# Mutating an antibody Fv against an archaeal plasmid stabilization protein

Target, a plasmid stabilization protein from Archaea: MRYNVLISKTARRTLENLQEKDKQRIISKLKELTNNPGKRRTKMNIKKLRDTDPTLYRLRVGDFRVIYAIIGDEVKVTEIMHRGKNYRGY

Starting Fv, with heavy (HC) and light (LC) chains each numbered sequentially: VH: EVKLVESGGGLVKPGGSLKLSCTASGITFRIFWMSWVRQIPEKRLEWVASIHYNGIIYYPDSVKGRFTISRDNVRNILYLQMSSLRSEDTALYYCARGKSLDYWGQGTLVTVSS VL: DIVMTQAAFSNPVTLGTSASISCRSTKSLDEIEAIFSMYWYLQKPGQSPQLLIYQLDNRASGVPDRFSSSGSGTDFTLRISRVEAEDVGVYYCAQLLDDLWTFGGGTKLEIK

Structure prediction before any mutation:
Amino acid sequence: MRYNVLISKTARRTLENLQEKDKQRIISKLKELTNNPGKRRTKMNIKKLRDTDPTLYRLRVGDFRVIYAIIGDEVKVTEIMHRGKNYRGY
Amino acid sequence: EVKLVESGGGLVKPGGSLKLSCTASGITFRIFWMSWVRQIPEKRLEWVASIHYNGIIYYPDSVKGRFTISRDNVRNILYLQMSSLRSEDTALYYCARGKSLDYWGQGTLVTVSS
Amino acid sequence: DIVMTQAAFSNPVTLGTSASISCRSTKSLDEIEAIFSMYWYLQKPGQSPQLLIYQLDNRASGVPDRFSSSGSGTDFTLRISRVEAEDVGVYYCAQLLDDLWTFGGGTKLEIK
Repeated sequence: MRYNVLISKTARRTLENLQEKDKQRIISKLKELTNNPGKRRTKMNIKKLRDTDPTLYRLRVGDFRVIYAIIGDEVKVTEIMHRGKNYRGY
Repeated sequence: EVKLVESGGGLVKPGGSLKLSCTASGITFRIFWMSWVRQIPEKRLEWVASIHYNGIIYYPDSVKGRFTISRDNVRNILYLQMSSLRSEDTALYYCARGKSLDYWGQGTLVTVSS
Repeated sequence: DIVMTQAAFSNPVTLGTSASISCRSTKSLDEIEAIFSMYWYLQKPGQSPQLLIYQLDNRASGVPDRFSSSGSGTDFTLRISRVEAEDVGVYYCAQLLDDLWTFGGGTKLEIK
């Protein structure tokens, strides 16, 4: 293993409130962040967000965006947001 | 190559104190969560302390107030200061890396006996 | 406090067959908690513990795909398909919740 994926209380509440299909799809993609979480690739729609401190990344999963930081051996998921929500604040 | 080497174990009387060290090499020590885990002679593993890379510290109730974890990020050394030692603290003490405890040292033996 | 319970010994298995090792927690974990909090370690004879499974069902680096894990609620299982002689040792389940660790008592895998 290279990275532990951690989920904030806020992101956890969002997952718990999703329809089962969306929840399972997001969980599956979060597990893939254990490898190369900062690297864009065809099956992982990852973008490094500009002008954030700490550096944040966004993973797109269907209608949702997963916001996370990479620190040490940890991927810290801070938010899970529905598409169309303005994420310029994060 | 990652190496974690524990030291400082030995024989101590009940009520005594002991300071353990874990020297880390082959990693960027300052960015890792670090932990102490002990193995009681009956083969149980018991978590003892963790220190986050941001300095936040965690203890179980069994050692809280008696043990202090600390780290030196310049020298890459993890410490465990133990005080008010009891016979039930007798164990092999491991240092372990990361939130997943993905690398362990070989341990240092602490014996608390009269 | 949370208690993680494991049988001290597995049922002995023949090389090349499957083994299952069970772990029971006194705390019932919902689906999300289980995914992010469950771990398995192997301690081979004379060695330090090594990570096998992290965050419920992810294999650690170098762990063969014959190791798998599942579970939710209070019940968690490590499965080893095609057991090999090198798999001998004590298997520990562990739980990381609210940044606090709890370990099971360990299960010794026995081979016929």

All structures and binding effects described here were predicted by computer, not measured.

## 1. LC E33→Q

LC E33, in CDR-L1, lay against target R12 and formed a salt bridge with it. With glutamine there, predicted affinity held level, and the starting design remained the current lead. The neutral side chain still rested on R12, suggesting that the charge pairing added little.

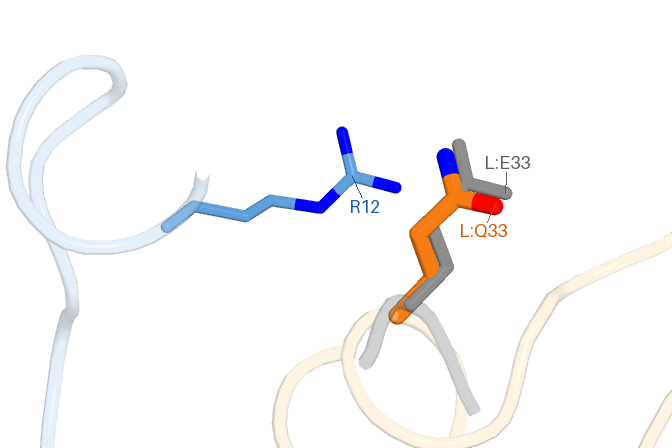
LC E33→Q beside target R12, with the old side chain gray, the new one orange and target residues blue. Throughout, dashed lines are the polar contacts of just the one model drawn; the text goes by what most predictions agree on, which may be fewer bonds.

## 2. LC Y54→M

Framework residue LC Y54 leaned on and hydrogen-bonded to target T34, in a helix. The methionine mutant came out far ahead in the prediction and became the current lead.

M54 lay along target R2, Y3 and N4 instead. The LC R59 backbone gained a hydrogen bond to R2, and HC F32 reached target G72. A flexible, slimmer side chain probably let the Fv settle against the target's N-terminal stretch.

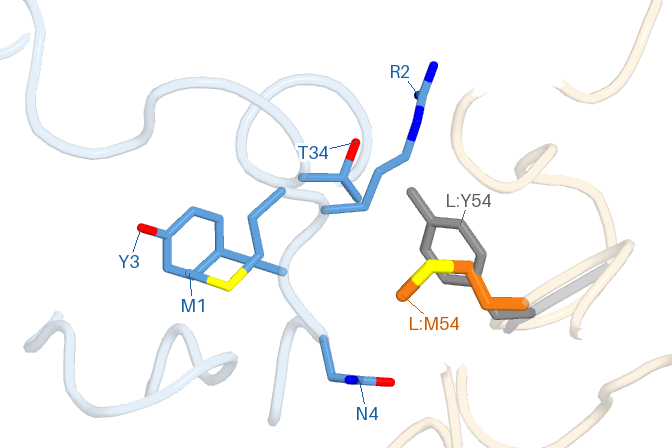
LC Y54→M with target R2, Y3, N4 and T34.

## 3. LC Y39→T

LC Y39, in CDR-L1, hydrogen-bonded to N4 on a target strand. Predicted affinity fell, and the mutation was dropped. Threonine also has a hydroxyl but was probably too short: it made no lasting target contact. A new hydrogen bond from LC N58 to target R2 apparently did not compensate.

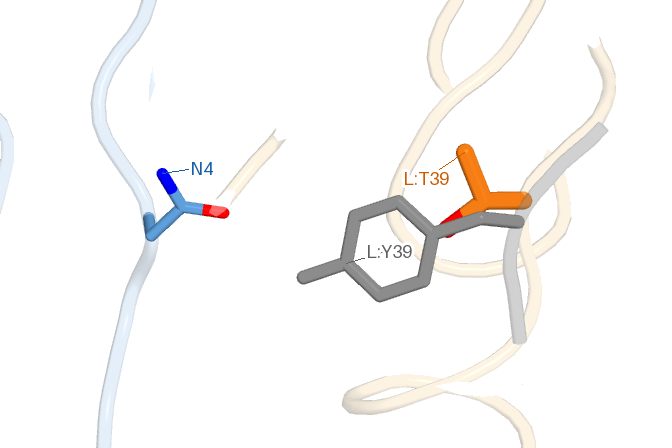
LC Y39→T near target N4.

## 4. HC F32→Y + HC Y53→H + LC F36→Y + LC Q55→L

HC F32 touched target M1, G72 and D73, while HC Y53 touched I71 and hydrogen-bonded to E74. LC F36 covered target V5 and I7, and LC Q55 lay against N4 and hydrogen-bonded to the V5 backbone.

This mutant was expected to be a much weaker binder and was discarded. It could not be placed reliably on the target, and no single mutation can be blamed.

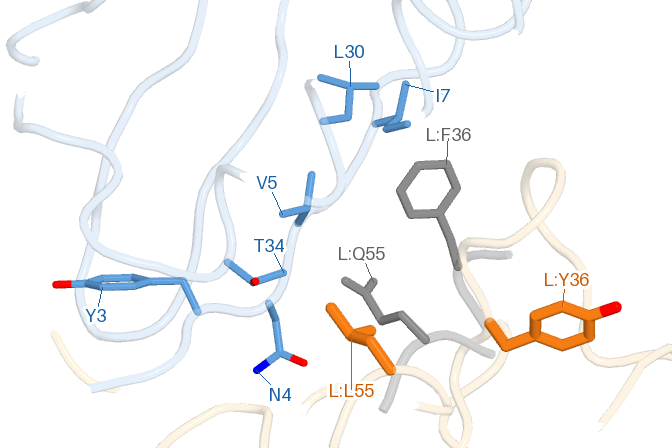
LC Q55→L + LC F36→Y with target N4, V5, I7 and nearby residues.

## 5. HC S100→Q + LC E33→V + LC Y39→S + LC D57→S

HC S100 grazed target N4 and D73, and LC Y39 hydrogen-bonded to N4. LC E33 and LC D57 formed salt bridges with target R12 and K31, respectively.

Predicted affinity fell sharply, so the current lead stayed. The binding position was too uncertain to read contacts from. Shortening LC Y39 had already proved costly and may have contributed.

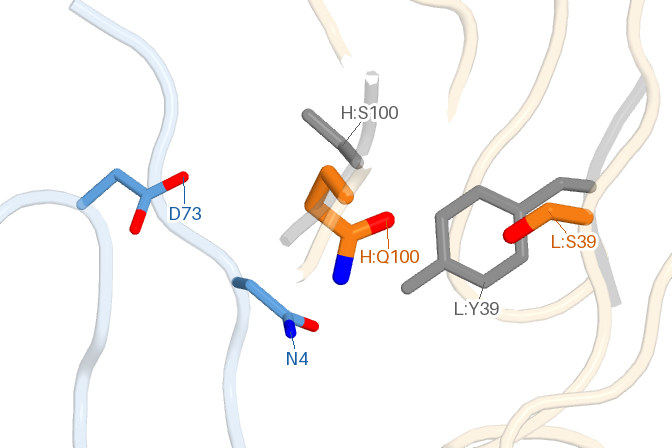
HC S100→Q + LC Y39→S with target N4 and D73.

## 6. HC W33→Y + HC H52→R + LC Q55→L + LC S61→Y

HC W33 and H52 brushed target E74, LC S61 brushed R2, and LC Q55 hydrogen-bonded to the V5 backbone. The combination came out behind in the prediction and was not kept.

HC R52 formed a salt bridge with target E74 but sat near the like-charged K76, and the HC Y33 backbone hydrogen-bonded to D73. LC Y61 still only brushed R2. LC L55 touched target V5 and K31 but lacked glutamine's hydrogen bond. That loss or the charge repulsion could have outweighed the gains.

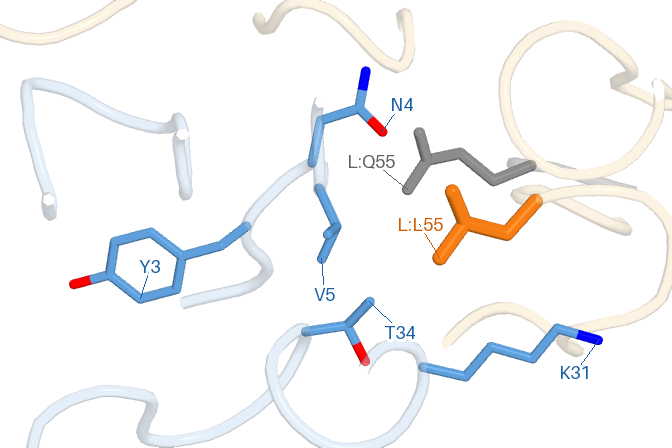
LC Q55→L with target N4, V5, K31 and nearby residues.

## 7. HC K99→Q

HC K99, in CDR-H3, stretched across target N4, L6 and E74, with its backbone hydrogen-bonded to D73. Predicted affinity was lower with glutamine, and lysine stayed. Q99 kept the backbone bond but no longer reached N4. Both length and positive charge may matter beside this acidic patch.

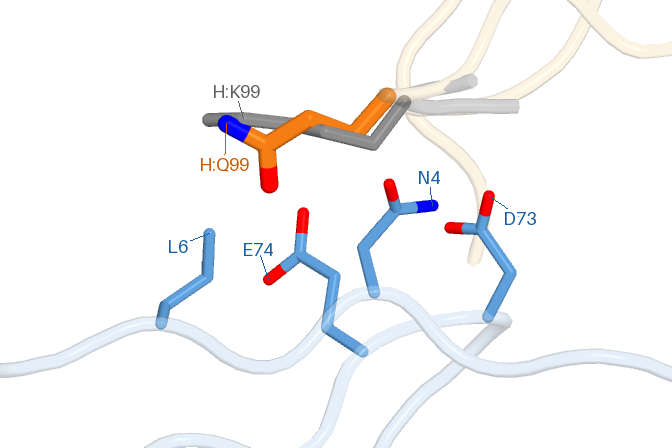
HC K99→Q with target N4, L6, D73 and E74.

## 8. HC G98→E

HC G98, also in CDR-H3, made only glancing contact with target D73. The mutant was expected to be a weaker binder and was set aside. Glutamate put a negative charge near D73, and HC I31 and F32 lost contact with target G72. Repulsion and crowding probably outweighed a new salt bridge between HC K99 and target E74.

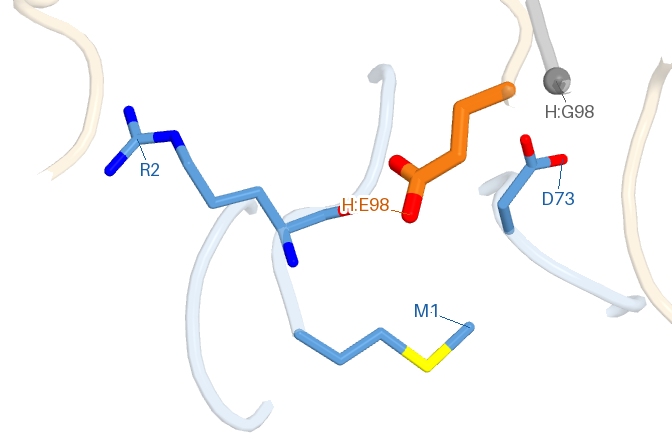
HC G98→E with target M1, R2 and D73.

## 9. LC S61→A

LC S61, in CDR-L2, sat at the fringe of the interface by target R2. Alanine left predicted affinity essentially unchanged and was not adopted. It skimmed R2 just as serine had, so the hydroxyl seemed dispensable.

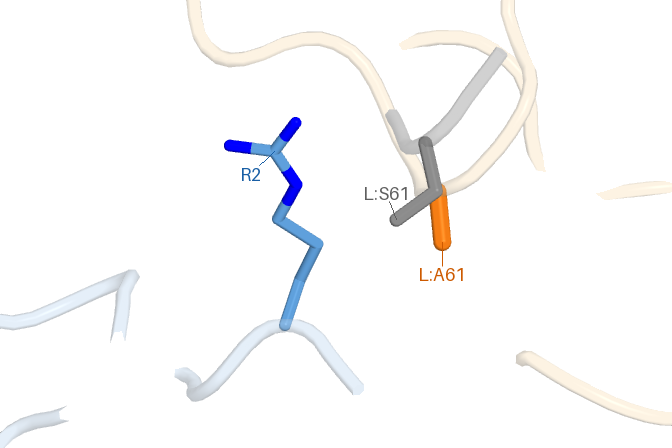
LC S61→A near target R2.

## 10. HC G98→D

Aspartate replaced the glycine that grazed target D73. This mutant came out far behind in the prediction, and glycine stayed. No dependable binding geometry emerged. As with glutamate, an acid beside D73 was the likely problem, perhaps worsened by a shorter side chain less able to swing away.

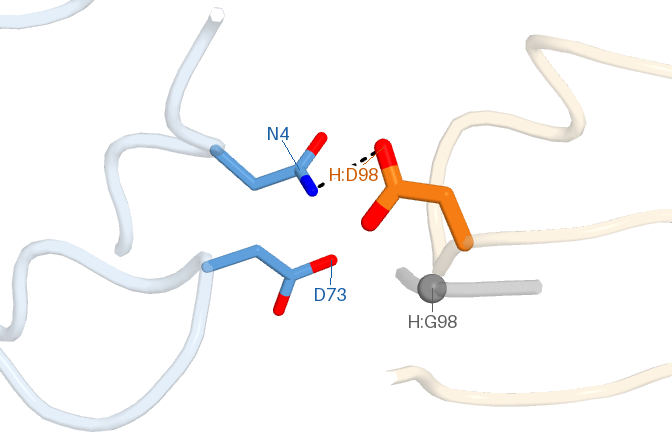
HC G98→D with target N4 and D73.

## 11. LC I32→L

LC I32, in CDR-L1, rested on the target's helical residues R12, L15 and E16. Predicted affinity rose, making this mutant the current lead.

Leucine kept those contacts and also reached target I27. Branching farther from the backbone probably suited this partly hydrophobic surface. The gain came even though HC Y53 lost its hydrogen bond to target E74.

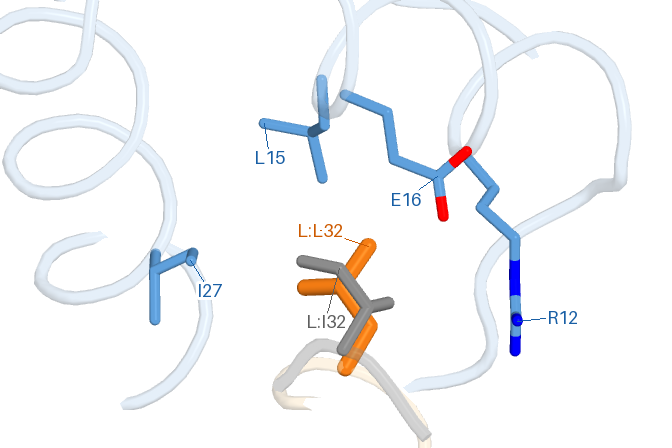
LC I32→L with target R12, L15, E16 and I27.

## 12. LC E31→R

LC E31 formed a salt bridge with target K23 and a hydrogen bond with Q24, although it lay near the acidic E20. Reversing its charge lowered predicted affinity, so glutamate was retained. Arginine lost both bonds and merely grazed target I27. Pairing with K23 and Q24 apparently mattered more than relieving repulsion from E20.

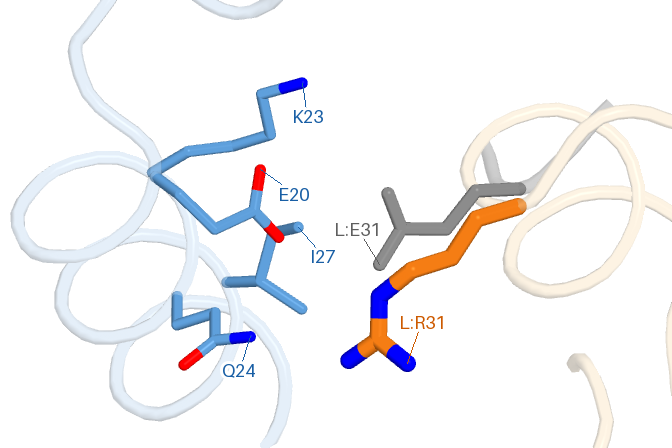
LC E31→R with target E20, K23, Q24 and I27.

## 13. LC Q55→F

LC Q55, in CDR-L2, lay against target N4 and V5 and hydrogen-bonded to the V5 backbone. Predicted affinity was far lower with phenylalanine, which was rejected. The complex had no well-defined arrangement. Like leucine before it, phenylalanine cannot supply that side-chain hydrogen bond, and its ring may also have been too bulky.

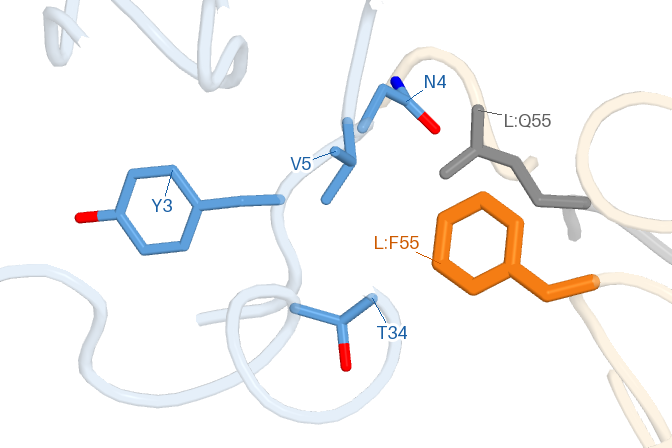
LC Q55→F with target Y3, N4, V5 and T34.

## 14. LC I35→L

LC I35, in CDR-L1, sat against I27 on a target helix. The leucine mutant was expected to be a stronger binder and took over as the current lead.

L35 kept I27, its backbone and that of LC Q55 gained hydrogen bonds to target K31, and LC F36 now touched K31 too. Leucine's shape probably let the loop sit more snugly against the helix.

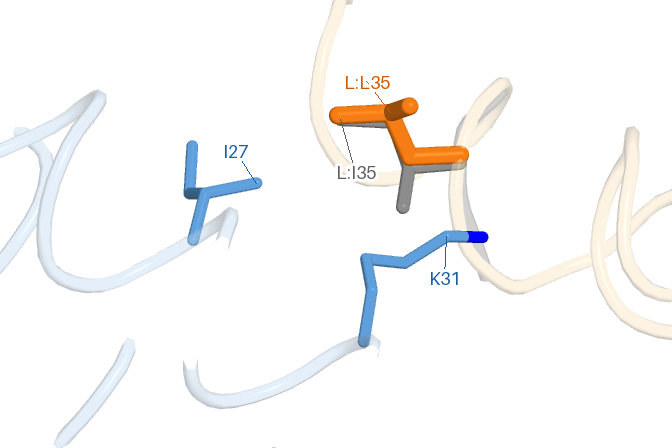
LC I35→L with target I27 and K31.

## 15. LC L35→F

The newly installed LC L35 touched target I27 and bonded to K31 through its backbone. Phenylalanine came out behind in the prediction, so leucine remained. The ring lay against K31, but the I27 contact vanished, along with the backbone bonds and LC F36's contact with K31. It was probably too large for the site.

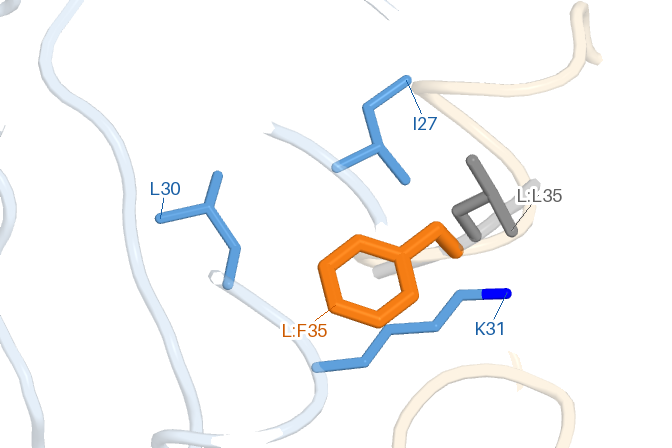
LC L35→F with target I27, L30 and K31.

## 16. LC D98→E

LC D98, in CDR-L3, had no persistent contact with the target. Predicted affinity stayed about the same, as did the current lead. The longer glutamate made no lasting contact either, which likely explains the indifference.

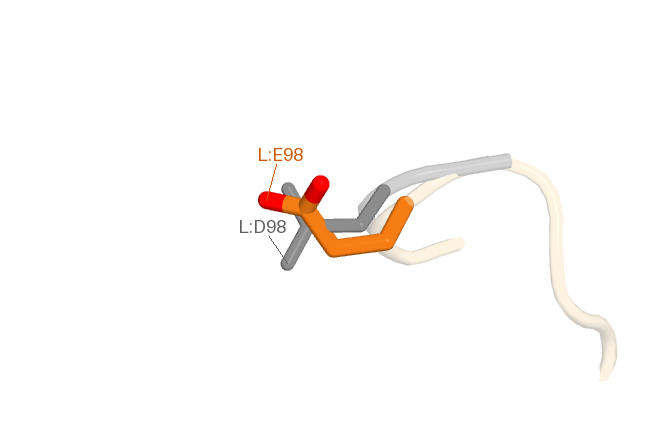
LC D98→E, with no target residue close enough to draw.

## 17. HC H52→S + HC R97→K + HC K99→R + LC E33→Q

HC H52 lightly touched target E74 and K76, HC R97 grazed M1, and LC E33 by now only brushed R12. HC K99 spanned target N4, L6 and E74 and bonded to D73 through its backbone. Together the mutations raised predicted affinity, and all were carried forward.

HC R99 and LC Q33 preserved their predecessors' contacts, while HC S52 and K97 made no stable ones. HC W33 gained a hydrogen bond to target E74, and HC S100 lost one to D73. The smaller serine may have made room for W33, but no mutation can be credited individually.

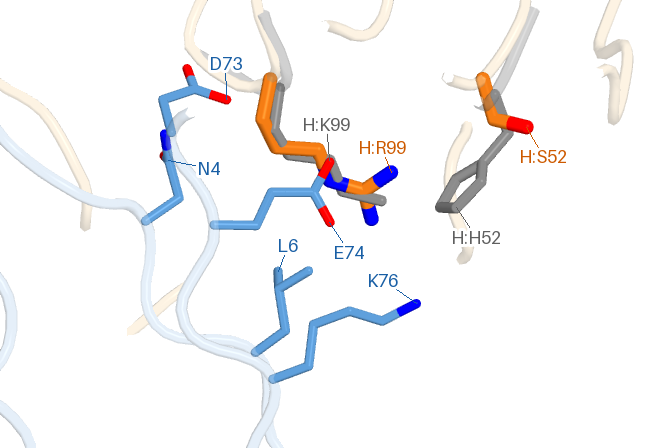
HC K99→R + HC H52→S with target N4, L6, D73, E74 and K76.

## What the predictions favor against this target

Mutant 17 was the best design overall, with a confidently modelled interface and a far higher predicted affinity than the start. It carried HC H52→S + R97→K + K99→R and LC I32→L + E33→Q + I35→L + Y54→M.

Final sequence: VH: EVKLVESGGGLVKPGGSLKLSCTASGITFRIFWMSWVRQIPEKRLEWVASISYNGIIYYPDSVKGRFTISRDNVRNILYLQMSSLRSEDTALYYCAKGRSLDYWGQGTLVTVSS VL: DIVMTQAAFSNPVTLGTSASISCRSTKSLDELQALFSMYWYLQKPGQSPQLLIMQLDNRASGVPDRFSSSGSGTDFTLRISRVEAEDVGVYYCAQLLDDLWTFGGGTKLEIK

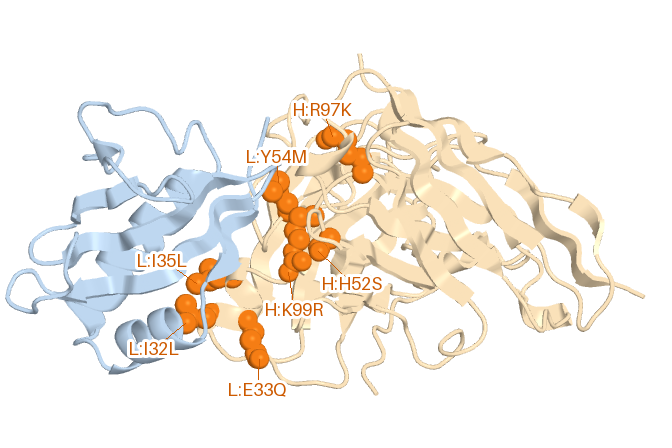
The final complex, with the target pale blue, the binder pale orange and side chains that differ from the start as orange spheres.

Along the target's N-terminal stretch, the predictions favor flexible methionine at LC 54, tyrosine at LC 39 to reach N4, and glutamine at LC 55 to bond to the V5 backbone. LC F36 covers target V5 and I7.

On the helices, they favor leucine at LC 32 and LC 35, both against target I27, and glutamate at LC 31 facing K23 and Q24. LC D30 and D57 pair with target R12 and K31, though neither was tested alone.

Around target G72, D73 and E74, they favor a long, basic side chain at HC 99 and glycine at HC 98. Aromatic HC F32, W33 and Y53 line this region, but their individual worth was not isolated.

The changes to avoid, by these predictions, are an acid at HC 98, loss of the long cation at HC 99, charge reversal at LC 31, a short side chain at LC 39, and phenylalanine at LC 35 or LC 55.